Substitutions in a nanobody directed at a Ciona intestinalis FAS1 domain-containing protein

Target, a FAS1 domain-containing protein from Ciona intestinalis (possibly a single domain of it): MQRILDGDGDFTFFAPSNAAFERIPRHVRNRLFRKRQLLTRVIRFHLISGFSCSDKLQQRSYRHRTHLGGSVFTCPKKRGIFLGRKRKRLRAKVTESDIEASNGVIHAINNLLLPRKFKLLH

Starting binder, a 125-residue nanobody: QVQLVESGGGSVQAGGSLRLSCAASGNTDFILSMGWFRQGPGKEREGVASIFLVVGLTYYTDSVKGRFTISQDNAKNTIYLQMNSLKPEDTAMYFCAGVGGLEVRPLNLGAMDYWGRGTQVTVSS

Modelled complex:
Amino acid sequence: MQRILDGDGDFTFFAPSNAAFERIPRHVRNRLFRKRQLLTRVIRFHLISGFSCSDKLQQRSYRHRTHLGGSVFTCPKKRGIFLGRKRKRLRAKVTESDIEASNGVIHAINNLLLPRKFKLLH
Amino acid sequence: QVQLVESGGGSVQAGGSLRLSCAASGNTDFILSMGWFRQGPGKEREGVASIFLVVGLTYYTDSVKGRFTISQDNAKNTIYLQMNSLKPEDTAMYFCAGVGGLEVRPLNLGAMDYWGRGTQVTVSS
């Protein structure tokens, strides 16, 4: 009745660490934190529906639709799970996986993923 | 300058309920995680519940799961802690805390940048 019959409810969040925010140029970081709506959209780009633990993500590459729209890709490699906005450009790495929340799972990542729309909204 | 102000504490009998509020003011645009911590008599401060404000992910320490619920206002300047089925062991000073930026570890005491002054919750037998 619960998960088998209904099939949804939980979230997976690829959370950029504070170190990930420090890796972007200061003027970009400052603009991002000055506009709450922009920050919210960027954060939603790191949020996908469903409960994707590291065991699942290590099995193969996936294309995930984000809560902002568009997609992020995850790709397992020998050195860990990598992700990015494009399959051929995986700029972020999971640095800590499977941080459990009550309604989802969190994976820390070492780089911020900026949606294409962020640049056009400058 | 961020100011966090808790309210809603008080005294109740075991089995009762209380709802705590934490209103944030000042430069709150950078706060993406908030939570509740508590310190009982003679004990160290411990995490109770936290929420990622933008995404709505929540975490609870084991001793409060199923009894406490953290939530946020649509305006995102206030979080709440609904405390049901209260026990004498829940007696503590309850503190609201927030992180400037994004903290990936829920209930990480050492990562909190802003603290309220606390509100007392007392649960009698």
């Amino acid at each position: 009745m619960q998960r088998i019959l209904d099939g949804d409810g939980d979230f997976t969040f690829f959370a950029p660490s504070n170190a990930a925010f420090e890796r972007i140029p200061r003027h970009v970081r400052n603009r991002l934190f000055r506009k709450r709506q922009l920050l919210t959209r960027v954060i939603r780009f790191h949020l996908i529906s469903g409960f994707s633990c590291s065991d699942k993500l290590q099995q193969r590459s996936y294309r995930h639709r984000t809560h902002l729209g568009g997609s992020v890709f995850t790709c397992p490699k020998k050195r860990g799970i990598f992700l990015g906005r494009k399959r051929k450009r995986l700029r972020a790495k999971v640095t800590e996986s499977d941080i459990e929340a009550s309604n989802g799972v969190i994976h820390a990542i070492n780089n911020l993923l900026l949606p294409r729309k962020f640049k056009l909204l400058h | 300058q961020v100011q966090l102000v808790e309210s809603g504490g008080g005294s109740v009998q075991a089995g009762g309920s209380l709802r705590l509020s934490c209103a944030a003011s000042g430069n709150t645009d950078f706060i993406l995680s908030m939570g509740w911590f508590r310190q009982g008599p003679g004990k160290e401060r411990e995490g109770v519940a936290s929420i990622f404000l933008v995404v709505g992910l929540t975490y609870y320490t084991d001793s409060v799961k199923g009894r406490f619920t953290i939530s946020q206002d649509n305006a995102k300047n206030t979080i709440y802690l609904q405390m049901n089925s209260l026990k004498p062991e829940d007696t503590a000073m309850y503190f609201c805390a927030g992180v400037g930026g994004l903290e990936v570890r829920p209930l990480n005491l050492g990562a909190m940048d802003y603290w309220g002054r606390g509100t007392q919750v007392t649960v009698s037998s």

Residues are numbered sequentially along each chain, not by an antibody scheme. All structures and binding outcomes are computed predictions, with no affinity measurements behind them.

The site spans helices, strands and a loop of the target. The binder's CDR1 meets the helical residues Phe33, Arg36 and Leu39. CDR2 reaches from helical Thr40 and Ile43, across the strand residues Phe13, Leu47 and Ile106, to the loop at Ser102 and Asn103. CDR3 covers target Ala15, Pro16, Phe21 and Ile99, and its Arg105 forms a salt bridge with target Glu96. Each trial modifies the working design, the best so far, and is compared with it.

Trial 1. T58I replaces binder Thr58 in CDR2, which hydrogen-bonds to target Ser102 through its side chain and to Ser102 and Asn103 through its backbone. Modelled binding moves neither up nor down, and the working design keeps threonine. Ile58 retains the backbone bonds and loses only the one made by the hydroxyl. That bond therefore seems dispensable when the replacement, like threonine, branches at the beta carbon.

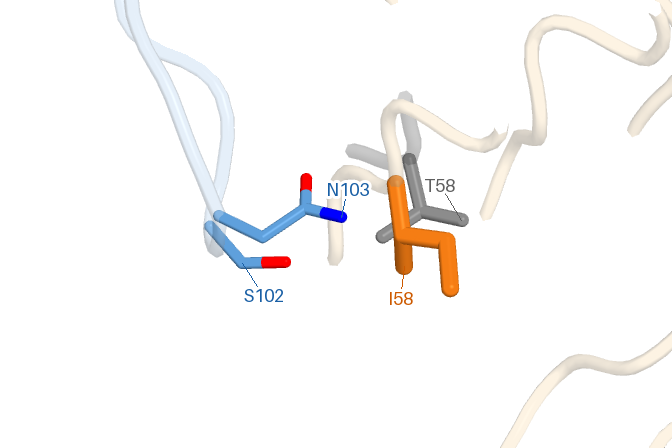
T58I beside target Ser102 and Asn103, with the old side chain gray, the new one orange and target residues blue. Throughout, dashed lines are the polar contacts of just the one model drawn; the text follows the consensus of the predictions, so the two can differ.

Trial 2. The substitution is V54Q, at a CDR2 valine that rests against target Thr40 and Ile43. The predicted outcome is a decline in binding. Gln54 only grazes Thr40, and the backbone hydrogen bonds from binder Asp29 and Ile31 to target Arg36 disappear. A long polar side chain probably fits this helix face less well than a compact nonpolar one.

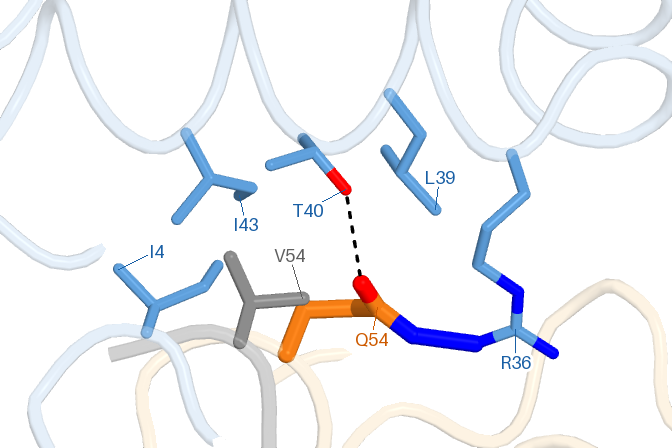
V54Q with target Arg36, Leu39, Thr40 and Ile43.

Trial 3. P106V alters the CDR3 proline that lies against target Ile99. The variant is predicted to be a worse binder than the working design. Val106 makes no consistent contact with the target, and binder Ile31 loses its bond to Arg36. Proline restricts the backbone, so it may hold CDR3 in a shape that reaches Ile99.

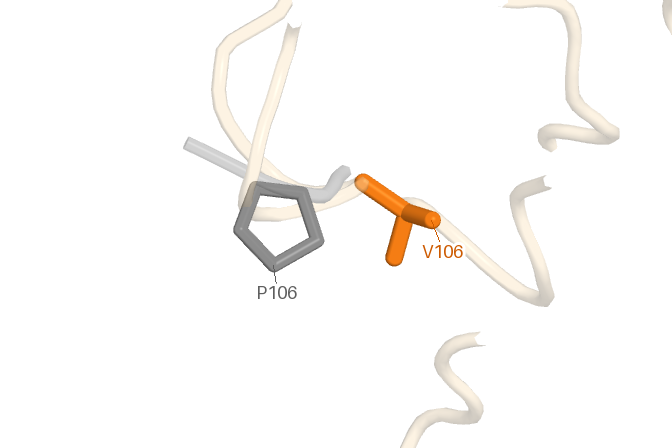
P106V, with the old binder overlaid on the new pose and no target residue near enough to draw.

Trial 4. T58G removes the side chain of binder Thr58, the residue hydrogen-bonded to target Ser102 and Asn103. Judged against the working design, it confers diminished binding in the model. Gly58 scarcely meets either residue, and two neighbours also let go: binder Gly56 of Asn103 and framework Tyr60 of Ser102. Glycine's flexibility likely loosens a backbone pairing that threonine and isoleucine both support.

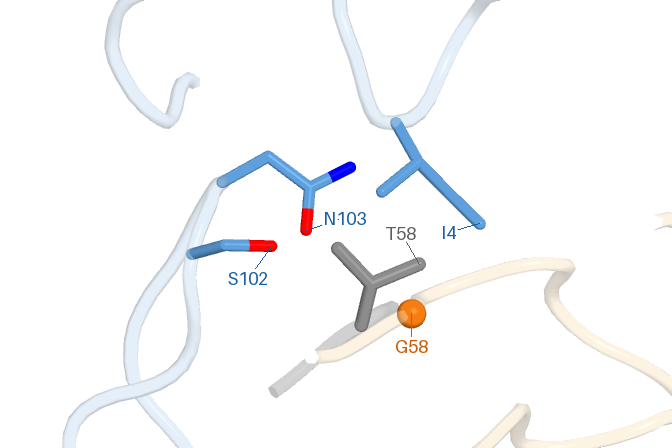
T58G with target Ser102 and Asn103.

Trial 5. L32Y enlarges a CDR1 leucine in contact with target Leu39. It is a predicted loss for binding. Tyr32 reaches Ile43 as well as Leu39, but the backbone bond from binder Ile31 to target Arg36 is gone. The ring may gain its extra reach by disturbing how CDR1 sits against the helices.

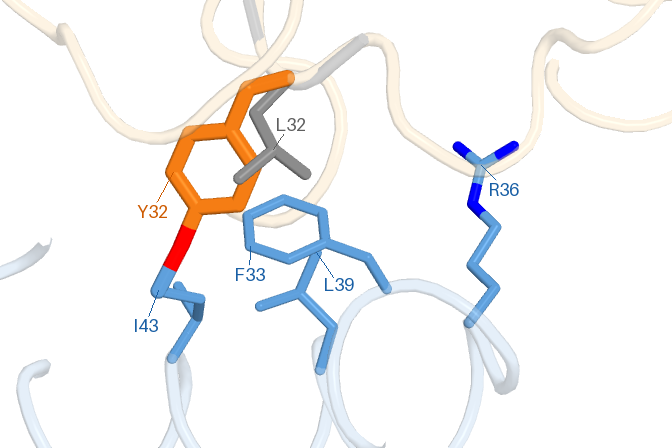
L32Y with target Phe33, Arg36, Leu39 and Ile43.

Trial 6. L102A shortens binder Leu102 in CDR3, which covers target Phe13, Ala15, Pro16 and Phe21 and bonds to Asn18 through its backbone. According to the model, binding stays about level, and leucine is retained. Ala102 keeps the backbone bond and lies against Ser17, Asn18 and Phe21, while binder Tyr60 gains a backbone bond to target Ser102. Either leucine contributes little here, or the new contacts offset its removal.

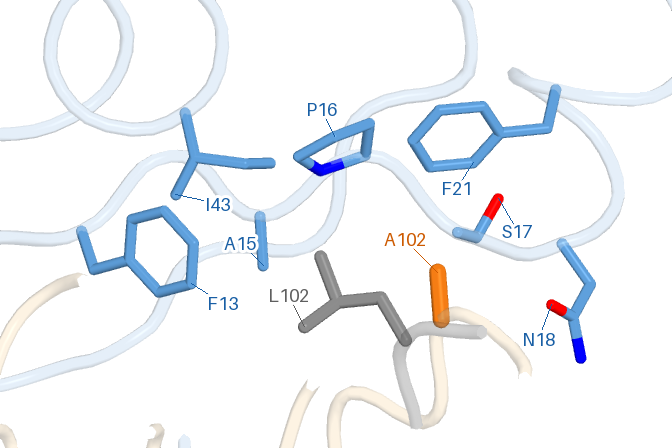
L102A with target Phe13, Ala15, Pro16, Ser17, Asn18, Phe21 and Ile43.

Trial 7. The substitution is D29N in CDR1, where the aspartate's only contact is a backbone hydrogen bond to target Arg36. The predicted outcome is a large improvement, and the variant becomes the working design. Asn29 keeps that bond, packs against Phe33 and Arg36, and hydrogen-bonds to the backbone of Phe33 and Arg34. Binder Val54 also reaches target Arg44. Unlike a carboxylate, an amide can donate hydrogen bonds to backbone carbonyls, which plausibly explains why the neutral residue is favored even beside basic target residues.

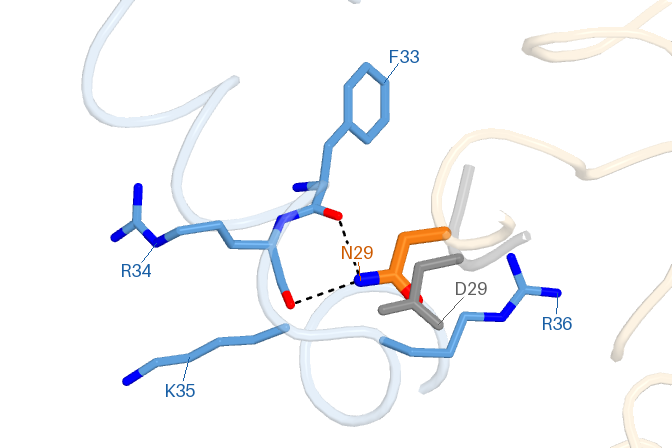
D29N with target Phe33, Arg34, Lys35 and Arg36.

Trial 8. L32Y is now made alongside Asn29, where binder Leu32 touches target Phe21, Leu39 and Ile43. The variant is predicted to be a far worse binder than the working design. Tyr32 packs against Arg36, Leu39 and Ile43 and hydrogen-bonds to Thr40 and the Arg36 backbone, and CDR3 adds some contacts. However, Asn29 loses both its bond and its packing with Phe33. In both backgrounds, tyrosine appears to make its own contacts at the expense of a CDR1 neighbour.

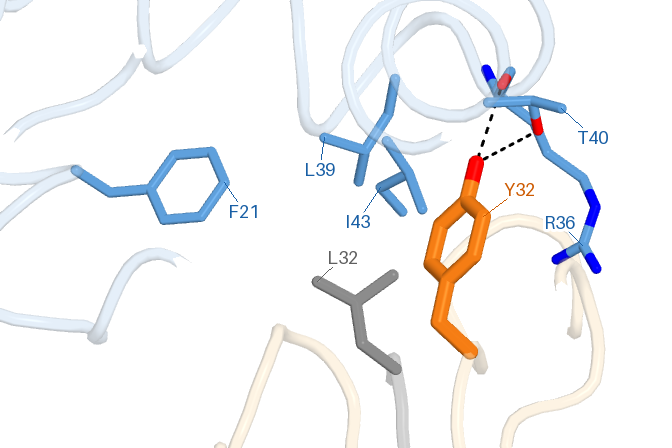
L32Y with target Phe21, Arg36, Leu39, Thr40 and Ile43.

Trial 9. F30H, L53S and Y59F are made together. Binder Phe30 in CDR1 contacts target Phe33, while in CDR2 Leu53 brushes Arg36 and Tyr59 lies on Glu100, Ala101 and Ile106. The set confers diminished predicted binding. His30 and Phe59 keep their predecessors' partners, and Ser53 gains a hydrogen bond to Arg36. Elsewhere, binder Phe52 trades Ile106 for Ile43, and Asn29 no longer packs on Phe33. A more polar residue at position 30 may suit Phe33 less well, but no single substitution can be blamed.

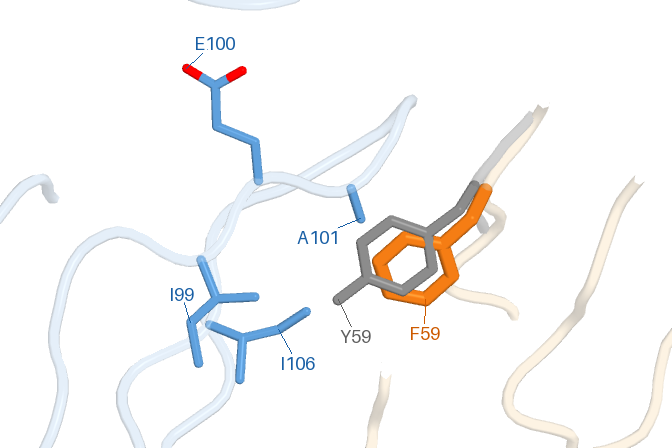
Y59F with target Ile99, Glu100, Ala101 and Ile106.

Trial 10. L102F places an aromatic ring where binder Leu102 contacts target Phe13, Ala15 and Pro16 and bonds to Asn18 through its backbone. It is a predicted gain for binding and is carried into the working design. Phe102 keeps Phe13 and Pro16 and reaches Ile43, giving up Ala15 and the Asn18 bond. Since alanine and leucine perform alike, the benefit probably comes from the ring spanning the nonpolar surface between strand and helix, rather than from a steady reward for size.

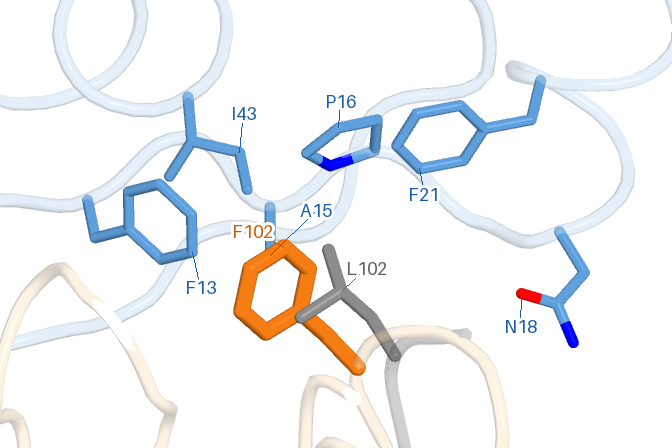
L102F with target Phe13, Ala15, Pro16, Asn18, Phe21 and Ile43.

Trial 11. T58L replaces binder Thr58, still hydrogen-bonded to target Ser102 and Asn103. Relative to the working design, modelled binding moves downward. Leu58 packs against Asn103 and keeps the main-chain pairing with Ser102, but loses the side-chain bond and another backbone bond to that serine. Leucine is an isomer of the tolerated isoleucine that branches farther from the backbone. This suggests that beta branching, which favors an extended conformation, is the useful property.

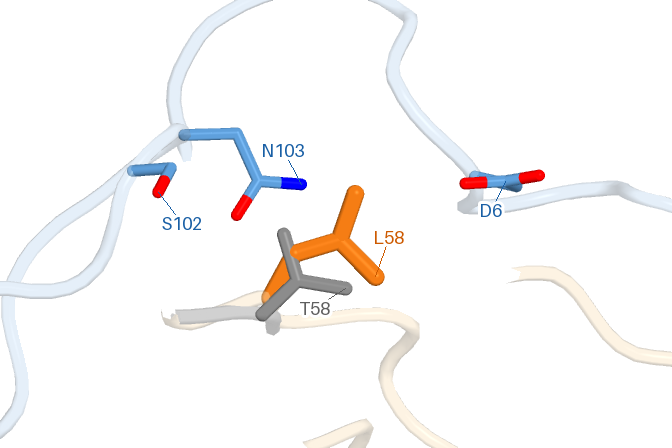
T58L with target Asp6, Ser102 and Asn103.

Trial 12. The substitutions are F30M, L53K and T58Y. Binder Phe30 contacts target Phe21 and Phe33, Leu53 lightly touches Arg36, and Thr58 bonds to Ser102 and Asn103. The predicted outcome is a decline. Met30 keeps only Phe33, and Lys53 remains marginal while bringing a positive charge near Arg36. Tyr58 packs against the target loop but loses the same bonds as Leu58. This agrees with a preference for beta branching, although the effects of the substitutions cannot be separated.

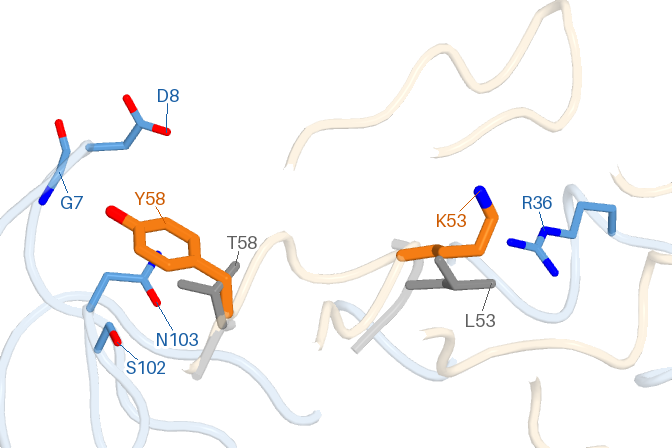
T58Y and L53K with target Gly7, Asp8, Arg36, Ser102 and Asn103.

Trial 13. L57F enlarges a CDR2 leucine set among target Phe13, Ala101, Asn103 and Ile106. The variant is expected to be a much worse binder than the working design. Phe57 keeps these partners and adds Phe11, Leu47 and Gly104. However, binder Thr58 loses its backbone bond to Asn103, and Tyr60 leaves Ser102. The ring likely overfills the space and shifts CDR2 against the target loop.

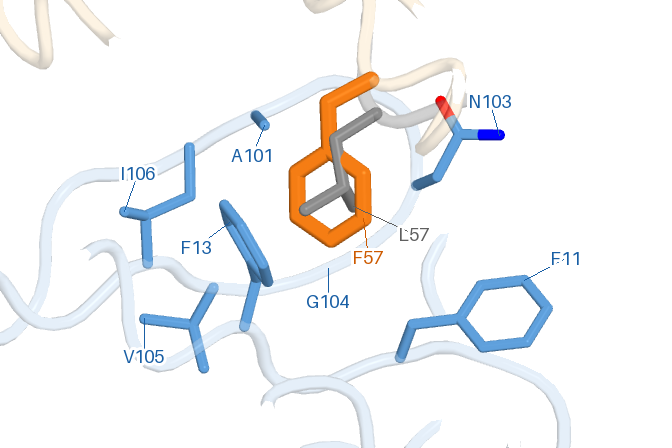
L57F with target Phe11, Phe13, Ala101, Asn103, Gly104 and Ile106.

Trial 14. L57T puts a smaller, polar residue in place of binder Leu57, whose partners are again target Phe13, Ala101, Asn103 and Ile106. It confers greatly diminished binding in the model. Thr57 touches only Phe11 and Ala101, probably leaving the nonpolar surface of Phe13 and Ile106 poorly covered. With the phenylalanine result, this points to a pocket closely matched to leucine.

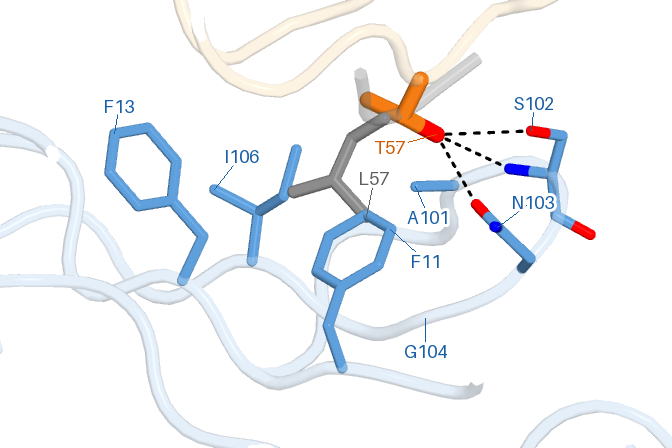
L57T with target Phe11, Phe13, Ala101, Asn103, Gly104 and Ile106.

Trial 15. Y59F, G100Y and V104I are made together. In the working design, Tyr59 only skims target Glu100 and Ser102, while in CDR3 Gly100 bonds to Asn18 through its backbone and Val104 contacts Ile99. The set is a predicted gain for binding and is adopted. Phe59 packs against Glu100, Ala101 and Ile106, Ile104 stays on Ile99, and Tyr100 hardly touches Asn18. Binder Asn29, Phe30 and Leu57 add contacts with Arg36, Leu39 and Gly104, respectively. Better nonpolar packing is a plausible cause, but no substitution is isolated, and Y59F also belongs to the unfavorable set in trial 9.

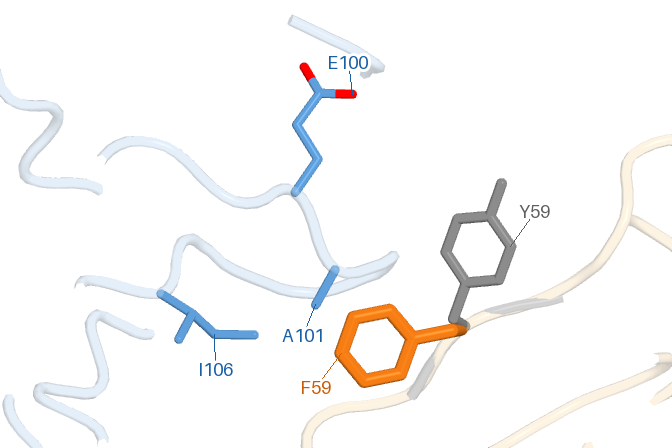
Y59F with target Glu100, Ala101 and Ile106.

The best design overall carries D29N, Y59F, G100Y, L102F and V104I. It is predicted to bind far better than the starting nanobody, and its interface is modelled with confidence.

Final binder: QVQLVESGGGSVQAGGSLRLSCAASGNTNFILSMGWFRQGPGKEREGVASIFLVVGLTFYTDSVKGRFTISQDNAKNTIYLQMNSLKPEDTAMYFCAGVYGFEIRPLNLGAMDYWGRGTQVTVSS

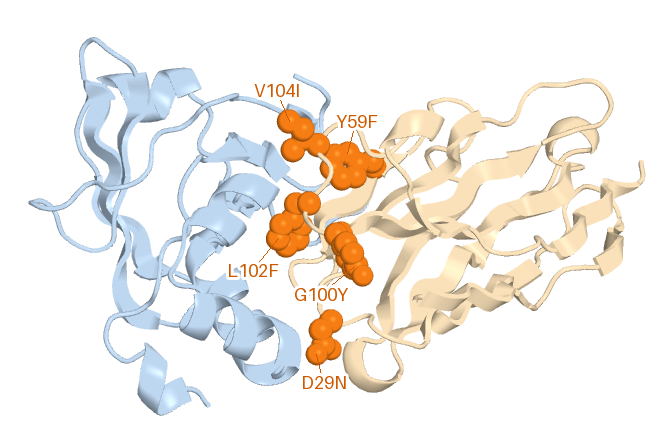
The final complex, with the target pale blue, the binder pale orange and side chains that differ from the start as orange spheres.

For this target, the predictions favor a hydrogen-bond donor, asparagine, at binder position 29 facing the backbone of target Phe33. They also favor phenylalanine at binder 102, bridging target Phe13, Pro16 and Ile43. In CDR2, they favor leucine at 57 against Phe13 and Ile106, a beta-branched residue at 58 to support backbone pairing with Ser102 and Asn103, and compact, nonpolar valine at 54 on Thr40 and Ile43. Leucine at binder 32 and proline at 106 are each preferred to the one alternative tried.

Binder Phe30, Phe59 and Ile104 supply further nonpolar contact, though the evidence for them comes only from combined substitutions. Binder Phe52, Val55 and the Arg105 salt bridge to target Glu96 persist in the interface but are untested.

The predictions disfavor tyrosine at binder 32, glutamine at 54, phenylalanine or threonine at 57, glycine or leucine at 58, and valine at 106. Added contacts are a poor guide on their own: the aromatic rings at 32 and 57 touch more of the target, yet their neighbours lose hydrogen bonds and predicted binding falls.